# Mutating an antibody against a cellulose binding domain

The surface this antibody covers is mostly beta strand, with a little loop alongside. Polar side chains sit among exposed tryptophans and a methionine, offering both hydrogen bonds and nonpolar packing. It belongs to a cellulose binding domain-containing protein from Actinomycetes, and our sequence may be just one domain of that protein.

Target: MTGACSATIETTNSWPGGFQSNVTVRAGGSAVNGWTVKWTWPSGQTISSLWNGTQSVSGSSVTVRNADYNGSIAAGGSTMFGFTANGIAATPTATCTTP

Starting antibody Fv: VH: QVQLVQSGGGLVKPGGSLRLSCAASGFTFSNSQMSWIRQAPGKGLEWVSDISSSGKTKEYADFVKGRLTISRDNVKNSMYLHMNSLRVEDTAVYYCARSYPFTLVWGQGTLVTVSA VL: EIVMTQSPGTLSLSPGETATLSCRASQMVLPVLVAWYQQRRGQAPRLLIYGASNRDTDTPDRFRGSGSGTDFILTISRLEPEDFAVYYCQYEYMMTFTFGQGTKLEIK

Predicted structure:
């Protein structure tokens, strides 16, 4: 399960056929050095652009790993990545893991 | 037809307060990220603040320093900029704008003048 | 924070000529996040180019955007009198916007 981090997806903007979201990645009581966020799309959404992370996609499953510059998060701190996607906006439950 | 109708500008003394309003129509306001941008006379465009579609996330330029506050009312399809502790350097035309993926659709602008 | 620097500050040309406007980002940016605006005297800015190279619906085909990485260019061919205005490049990142300082295109 997730150890030292969590991730929350928020839709910040939406329009017919697409949406934009921010994902906040939070460290718990211990600092994080590298993070991986995963979620599954519920209704066939696809990412069109993503920044501050490196995506890999298998079917409806999305995995995002930290960029070279935002993998370190102080205890109690946070970082963010963002994306645009096609489809109807959704905020699935995301999991966060560390190495 | 997207329309952004602005009001609430005017003349105020330093240290004063104003509330700018932006009434939206022609799109689903509650789905849209919204922005405030300003332009001092003869100067370029300067981003002030953004608010997410739900209002849960708000971002501000560094110069704001808690003096300006963005808000929205998704029932009234309106966005506001609450301005406090105004300074002469805050004199500008203030634009509201709809953020449509990485781009802006602009209102007509409203002038705020801060002078003694 | 990413800074967008436009050059030249002022460009003086005649109708019929071609204008080349430059926008340089202080670090690598994704083209999808880049836009260009025209602002005529006394008017609100108007979107011309989104995603660095895509013309907005009302943008004449003589306007062309290009670039990637740190360097973005707006080219305006066959200048018309109404094209003499101020042009801004813009970048959005995580609900924040950054504008270049503008290039004034004025009639020679």

All the structures and outcomes here come from computation, and none has been measured. Numbering runs sequentially along each chain, without a standard antibody scheme. Antibody residues carry VH or VL, and unlabelled residues are the target's.

At the start, VH lies along the strand from E10 to W15, while VL gathers around W51, N52 and M80 to G82. Each step mutates the running best and is compared with it.

## Step 1: VH S to R at position 52

Changing S to R at VH position 52, in CDR-H2, puts the variant far behind in the prediction. The serine hydrogen bonds to E10 and rests against T12. Arginine could in principle pair with E10, but the variant has no reliable pose, perhaps because so long a side chain lacks room.

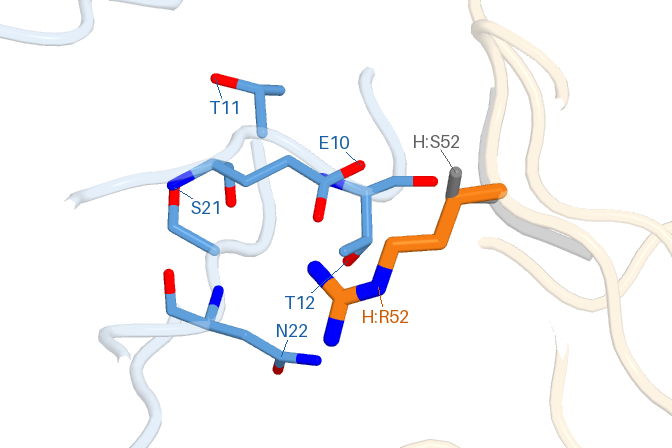
VH S to R at position 52, overlaid on the earlier pose near E10 and T12, with the old side chain gray, the new one orange and target residues blue. Only one of the repeated predictions is pictured each time, with dashes for its possible hydrogen bonds; some don't hold up in repeat predictions, and the text doesn't count them.

## Step 2: VH N to T at position 31

With N to T at VH position 31, in CDR-H1, the ranking holds level. Threonine keeps the backbone-to-backbone hydrogen bond with S14 but loses asparagine's packing there, and VL L33 slips off W51. The backbone bond may be what matters at this position.

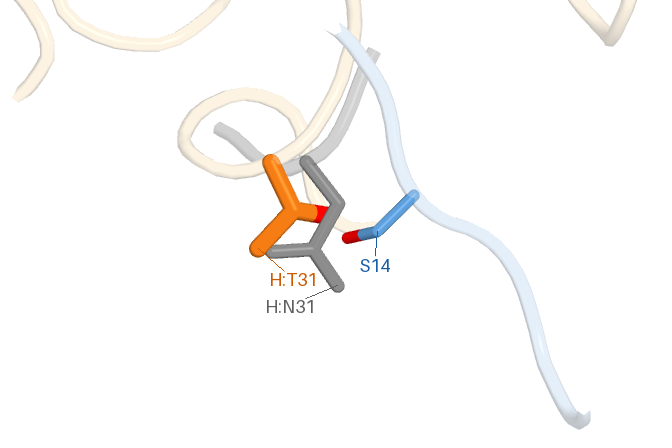
VH N to T at position 31, beside S14.

## Step 3: VH N to S at position 31, VH F to T at position 102, VL L to Y at position 30

Together, these mutations rank about even with the running best. VH S31 trades packing on S14 for another hydrogen bond. VH T102, in CDR-H3, retains W51 but loses Q20 and T84, and VH contacts with T12 and N13 thin out. VL Y30, in CDR-L1, keeps W51 and reaches N52, bonding to its backbone. Gains and losses may cancel.

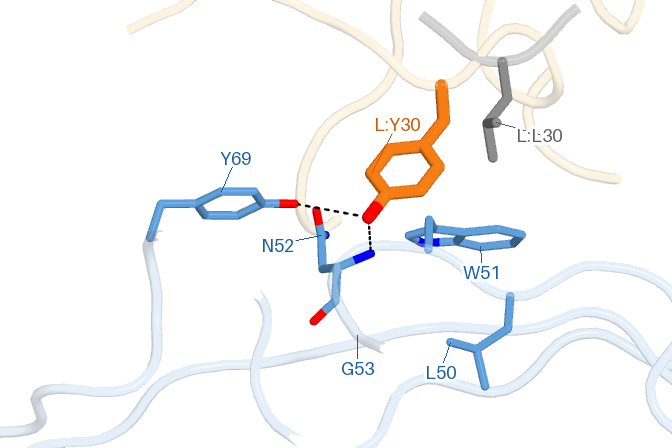
VL L to Y at position 30, near W51 and N52.

## Step 4: VL M to H at position 95

M to H at VL position 95, in CDR-L3, ranks lower. Methionine lies against T12, whereas the histidine variant cannot be placed with confidence. A stiff, polar ring may be a poor substitute for a flexible, nonpolar chain.

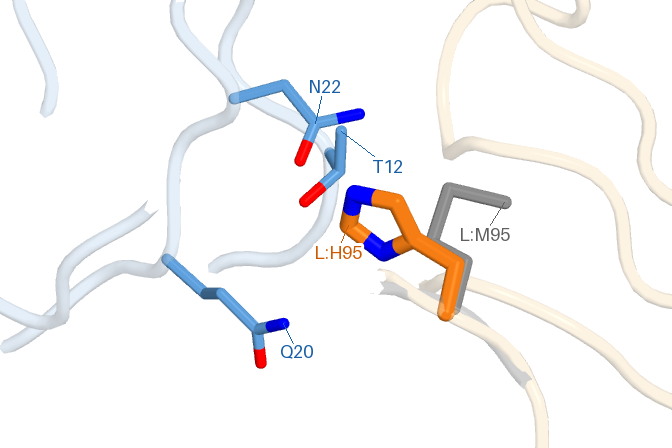
VL M to H at position 95, with T12, Q20 and N22.

## Step 5: VH S to D at position 52

The prediction puts S to D at VH position 52 far behind. No dependable pose emerges to replace serine's contacts with E10 and T12. Aspartate is bulkier and would bring negative charge close to E10, a likely mismatch.

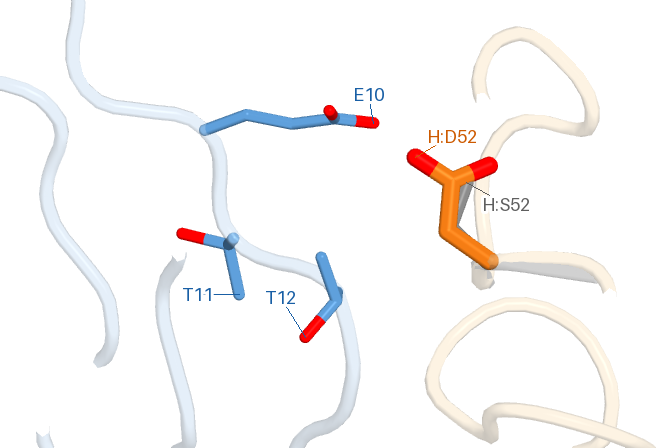
VH S to D at position 52, overlaid on the earlier pose near E10 and T12.

## Step 6: VH S to H at position 52

S to H at VH position 52 also ranks much lower, again with an uncertain pose. Positive, negative and ring-shaped replacements have all fallen behind. Each is larger than serine, which suggests tight space beside E10 and T12.

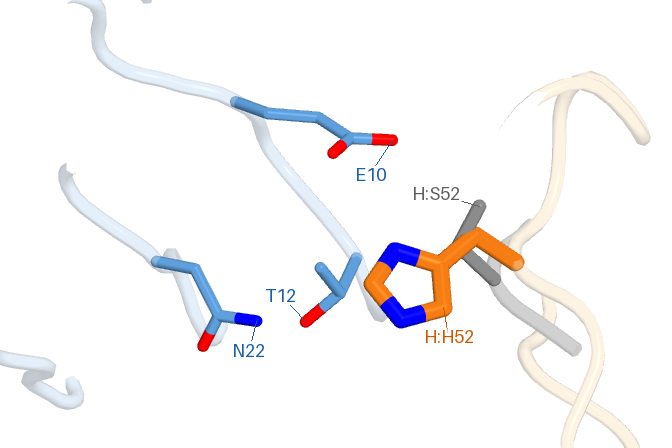
VH S to H at position 52, overlaid on the earlier pose near E10, T12 and N22.

## Step 7: VL E to D at position 92

E to D at VL position 92, in CDR-L3, leaves the ranking essentially unchanged. Both acids only graze Q20, and although VL M94 loses touch with N22, shortening this side chain seems to matter little.

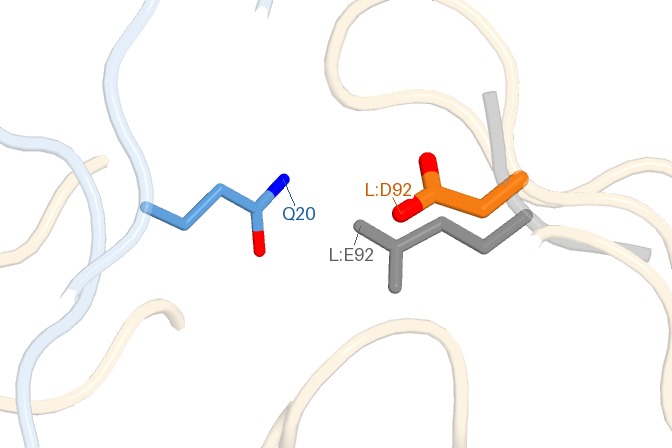
VL E to D at position 92, beside Q20.

## Step 8: VL M to F at position 94

M to F at VL position 94 comes out far ahead in the prediction and becomes the running best. Methionine sits against N22, W51, M80, F81 and G82. Phenylalanine keeps all of these and adds N52. Its broad, flat ring probably fills this patch better, helped by the space that G82 leaves by having no side chain.

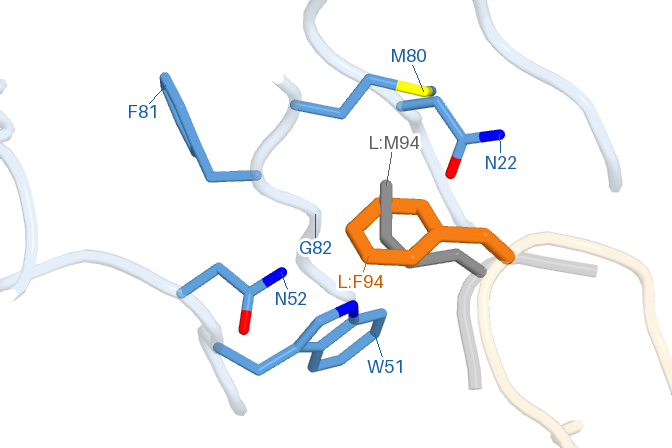
VL M to F at position 94, among N22, W51, N52, M80, F81 and G82.

## Step 9: VH Y to D at position 100, VL L to T at position 30, VL F to R at position 94

This combination ranks much lower, and its pose is unreliable. Previously, VH Y100 lay against W15, and VL L30 and VL F94 against W51. Putting charged or polar groups at these packing sites plausibly disrupts them, though no single mutation can be blamed.

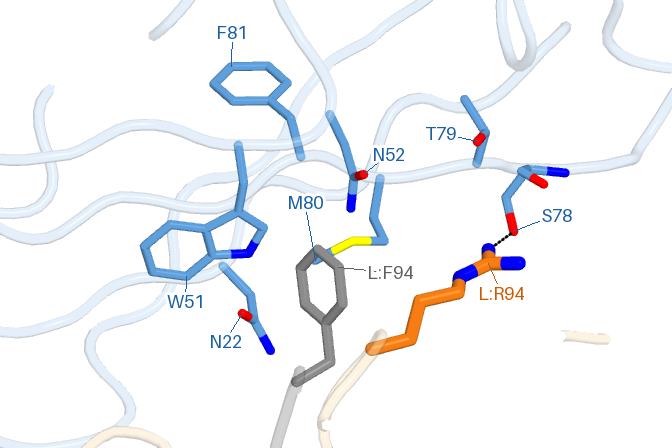
VL F to R at position 94, near W51, M80 and F81.

## Step 10: VH F to Y at position 102, VL L to H at position 30, VL F to Y at position 94

The variant with these mutations falls far behind in the prediction. VH Y102 keeps W51 and T84 but loses Q20, and VL H30 gives up W51 without finding a steady partner. VL Y94 hydrogen bonds to the backbone of M80 and F81 while leaving N22, W51 and G82. The new bonds may not repay the lost packing.

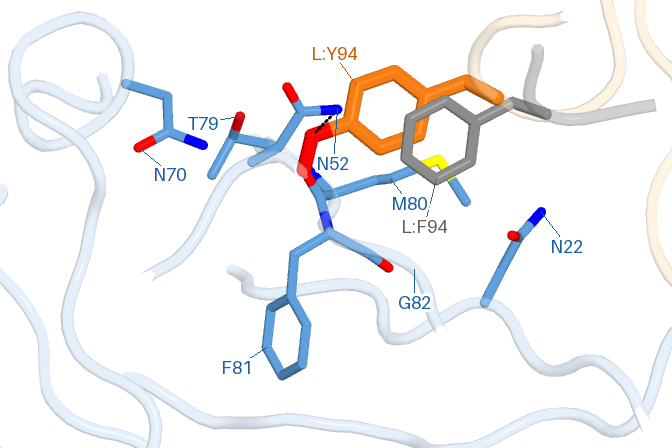
VL F to Y at position 94, near N52, M80 and F81.

## Step 11: VH S to A at position 99, VL L to H at position 33, VL Y to L at position 93

These mutations rank higher as a set, and all are carried forward. VH A99 preserves the backbone hydrogen bond to N13, and VL H33 meets W51 as leucine did. VL L93 stays against W51 but gives up tyrosine's packing and hydrogen bond with N52, while VL F94 loses G82. The contacts do not explain the gain, and the credit cannot be divided.

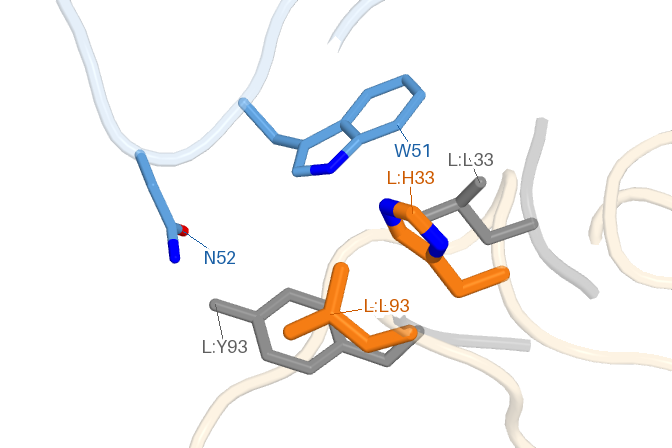
VL Y to L at position 93 and VL L to H at position 33, with W51 and N52.

## Step 12: VL E to Q at position 92

E to Q at VL position 92 comes out ahead in the prediction, giving a new running best. Glutamine, like glutamate, only brushes Q20. Nearby, however, VL F94 gains a backbone hydrogen bond to Q20 and recovers G82, while losing N22. Since aspartate made no difference, removing the charge may be what helps the loop settle.

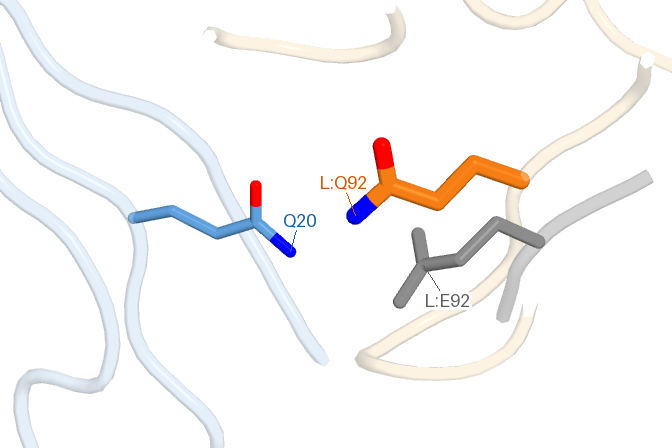
VL E to Q at position 92, beside Q20.

## Step 13: VH F to T at position 102

On its own, F to T at VH position 102 ranks much lower. Phenylalanine lies against W51 and T84, but threonine holds no lasting contact, and VL F94 loses its bond to Q20. New hydrogen bonds from VH Q33 to Q20 and VH S52 to E10 evidently do not compensate. The same mutation was tolerated in step 3, perhaps because VL Y30 or other differences offset it.

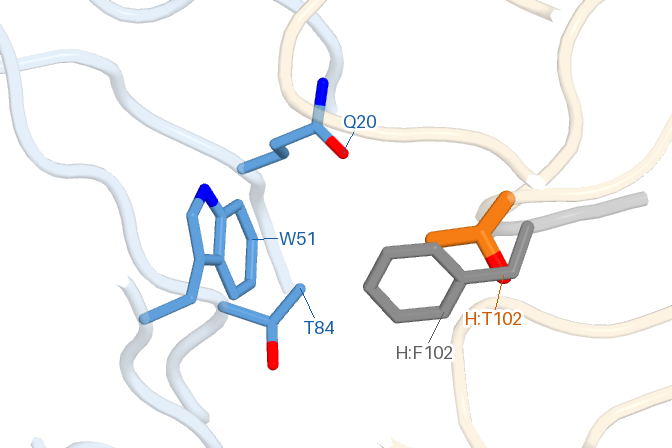
VH F to T at position 102, with Q20, W51 and T84.

## Step 14: VH S to E at position 54, VH F to W at position 102, VL F to I at position 94

The prediction places this trio far behind. VH S54 skims E10, while glutamate, with its like charge, makes no stable contact. VH W102 retains W51 and T84, but VL I94 loses N52 and F81. A branched side chain may cover the patch less well than a ring, though the other mutations could contribute.

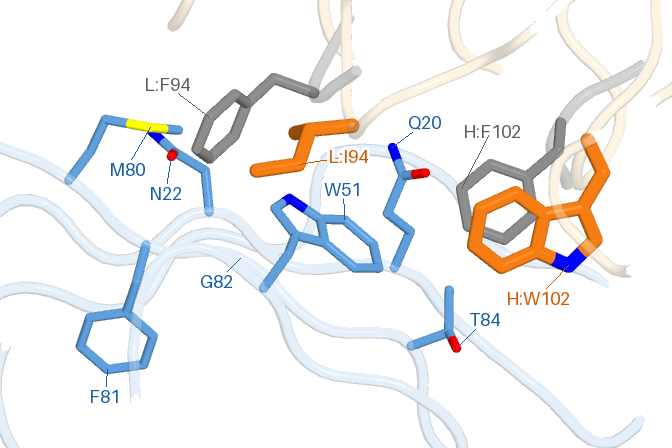
VL F to I at position 94 and VH F to W at position 102, near W51, M80, G82 and T84.

## Step 15: VH N to T at position 31, VL H to W at position 33, VL F to V at position 94

This set ranks much lower. VH T31 keeps only the backbone-to-backbone bond with S14, and VL W33 still meets W51. VL V94 touches W51 alone, losing Q20, N52 and M80 to G82. Valine's short reach is a likely cause, although it is not tested alone.

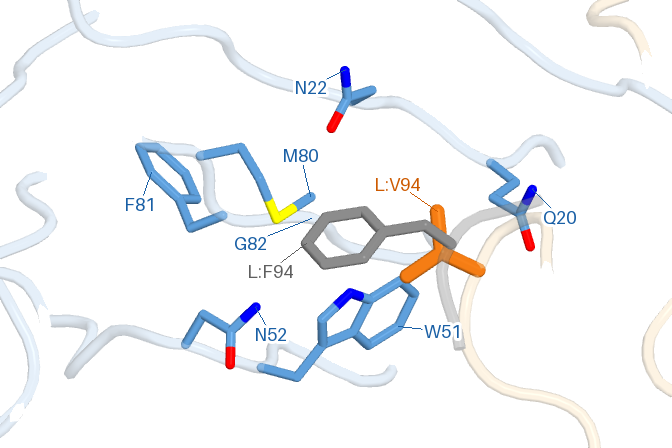
VL F to V at position 94, with Q20, W51 and M80 to G82.

## Step 16: VH N to R at position 31, VH Q to L at position 33, VL F to M at position 94

Combined, these land far behind in the prediction. VH R31 retains only the backbone pairing with S14, while VH L33 matches glutamine's contacts with N13. VL M94 trades N52 for N22, undoing the mutation that helped in step 8.

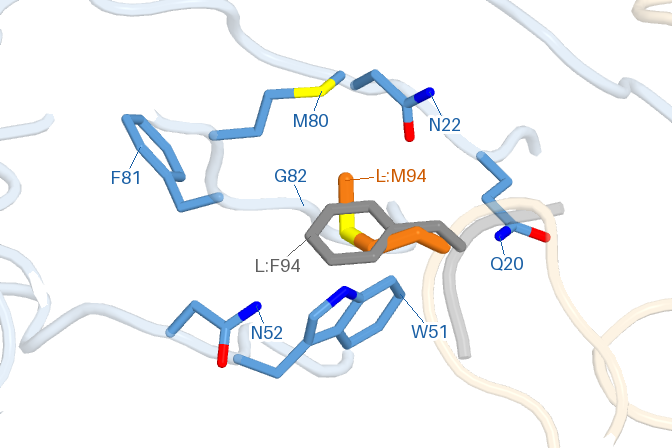
VL F to M at position 94, with N22, W51, N52 and M80.

## Step 17: VH N to R at position 31, VH Q to L at position 33, VL L to D at position 30

This version ranks lower. VH R31 keeps the backbone bonds to S14 but loses packing, and VH L33 holds N13. VL L30 skims S49, L50 and W51, whereas aspartate skims only S49. The drop is smaller than with the same VH mutations in step 16, consistent with VL F94 being worth keeping.

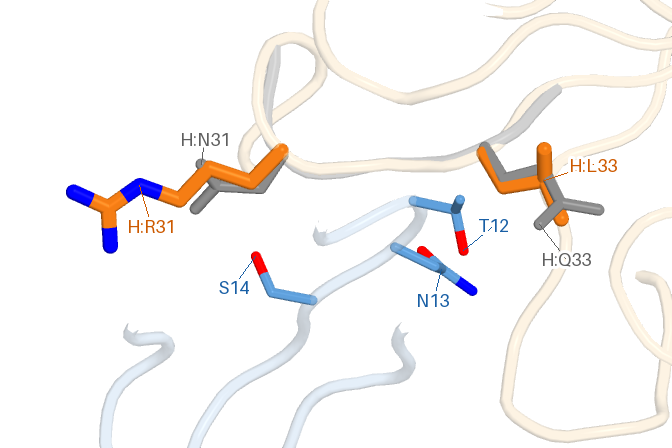
VH N to R at position 31 and VH Q to L at position 33, along T12, N13 and S14.

## Step 18: VH Q to M at position 33, VH A to S at position 99, VL F to M at position 94

These mutations leave the variant far behind in the prediction. VH M33 and VH S99 preserve the contacts with N13, and VL M94 again swaps N52 for N22. Such modest contact changes hardly explain the drop, but step 8 makes the missing ring a reasonable suspect.

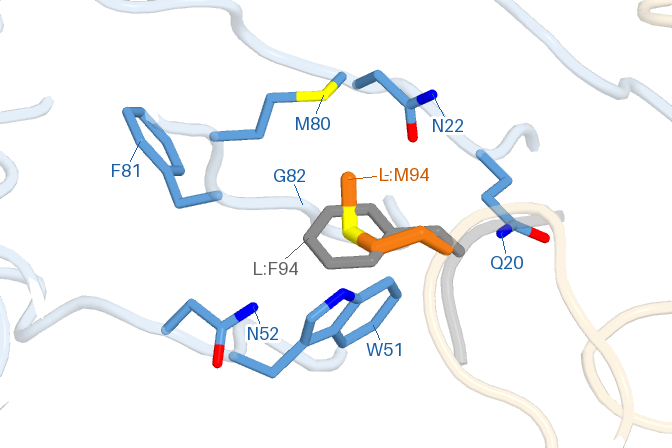
VL F to M at position 94, among N22, W51, N52, M80, F81 and G82.

## What this target wants

The overall best is the design from step 12, which ranks far higher than the start and has a confidently predicted interface. It carries S to A at VH position 99, and in VL, L to H at position 33, E to Q at position 92, Y to L at position 93 and M to F at position 94.

Final Fv: VH: QVQLVQSGGGLVKPGGSLRLSCAASGFTFSNSQMSWIRQAPGKGLEWVSDISSSGKTKEYADFVKGRLTISRDNVKNSMYLHMNSLRVEDTAVYYCARAYPFTLVWGQGTLVTVSA VL: EIVMTQSPGTLSLSPGETATLSCRASQMVLPVHVAWYQQRRGQAPRLLIYGASNRDTDTPDRFRGSGSGTDFILTISRLEPEDFAVYYCQYQLFMTFTFGQGTKLEIK

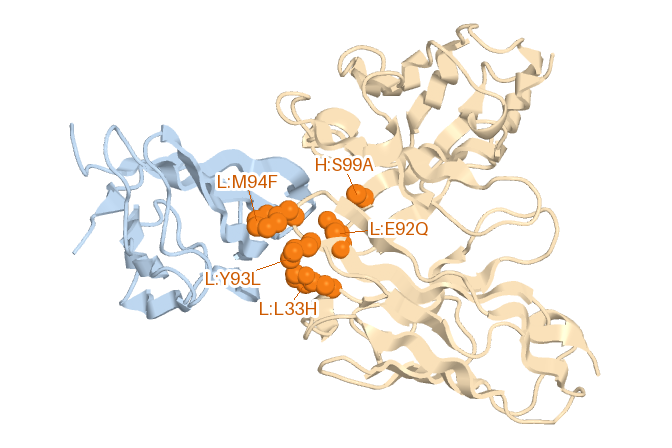
The final complex, with the target pale blue, the antibody pale orange and side chains that differ from the start as orange spheres.

The predictions favor close packing around W51. Phenylalanine at VL position 94, spanning W51, N52 and M80 to G82, gives the largest gain, and every variant replacing it ranks far lower, though always with other mutations present. VH F102 adds a ring against W51 and T84, supported at W51 by VL H33 and VL L93. Nearby, neutral glutamine is preferred to an acid at VL position 92.

Along the strand from E10 to W15, the modelled interface uses backbone hydrogen bonds from VH N31, VH Q33, VH S53 and VH A99. VH T57 bonds to E10, while VH Y100 and VH P101 cover W15. Beside T12, the predictions favor a small serine at VH position 52 and a flexible methionine at VL position 95.

They argue against enlarging VH S52, putting histidine at VL position 95, shrinking VH F102 on its own, or trading the packing around W51 for extra hydrogen bonds.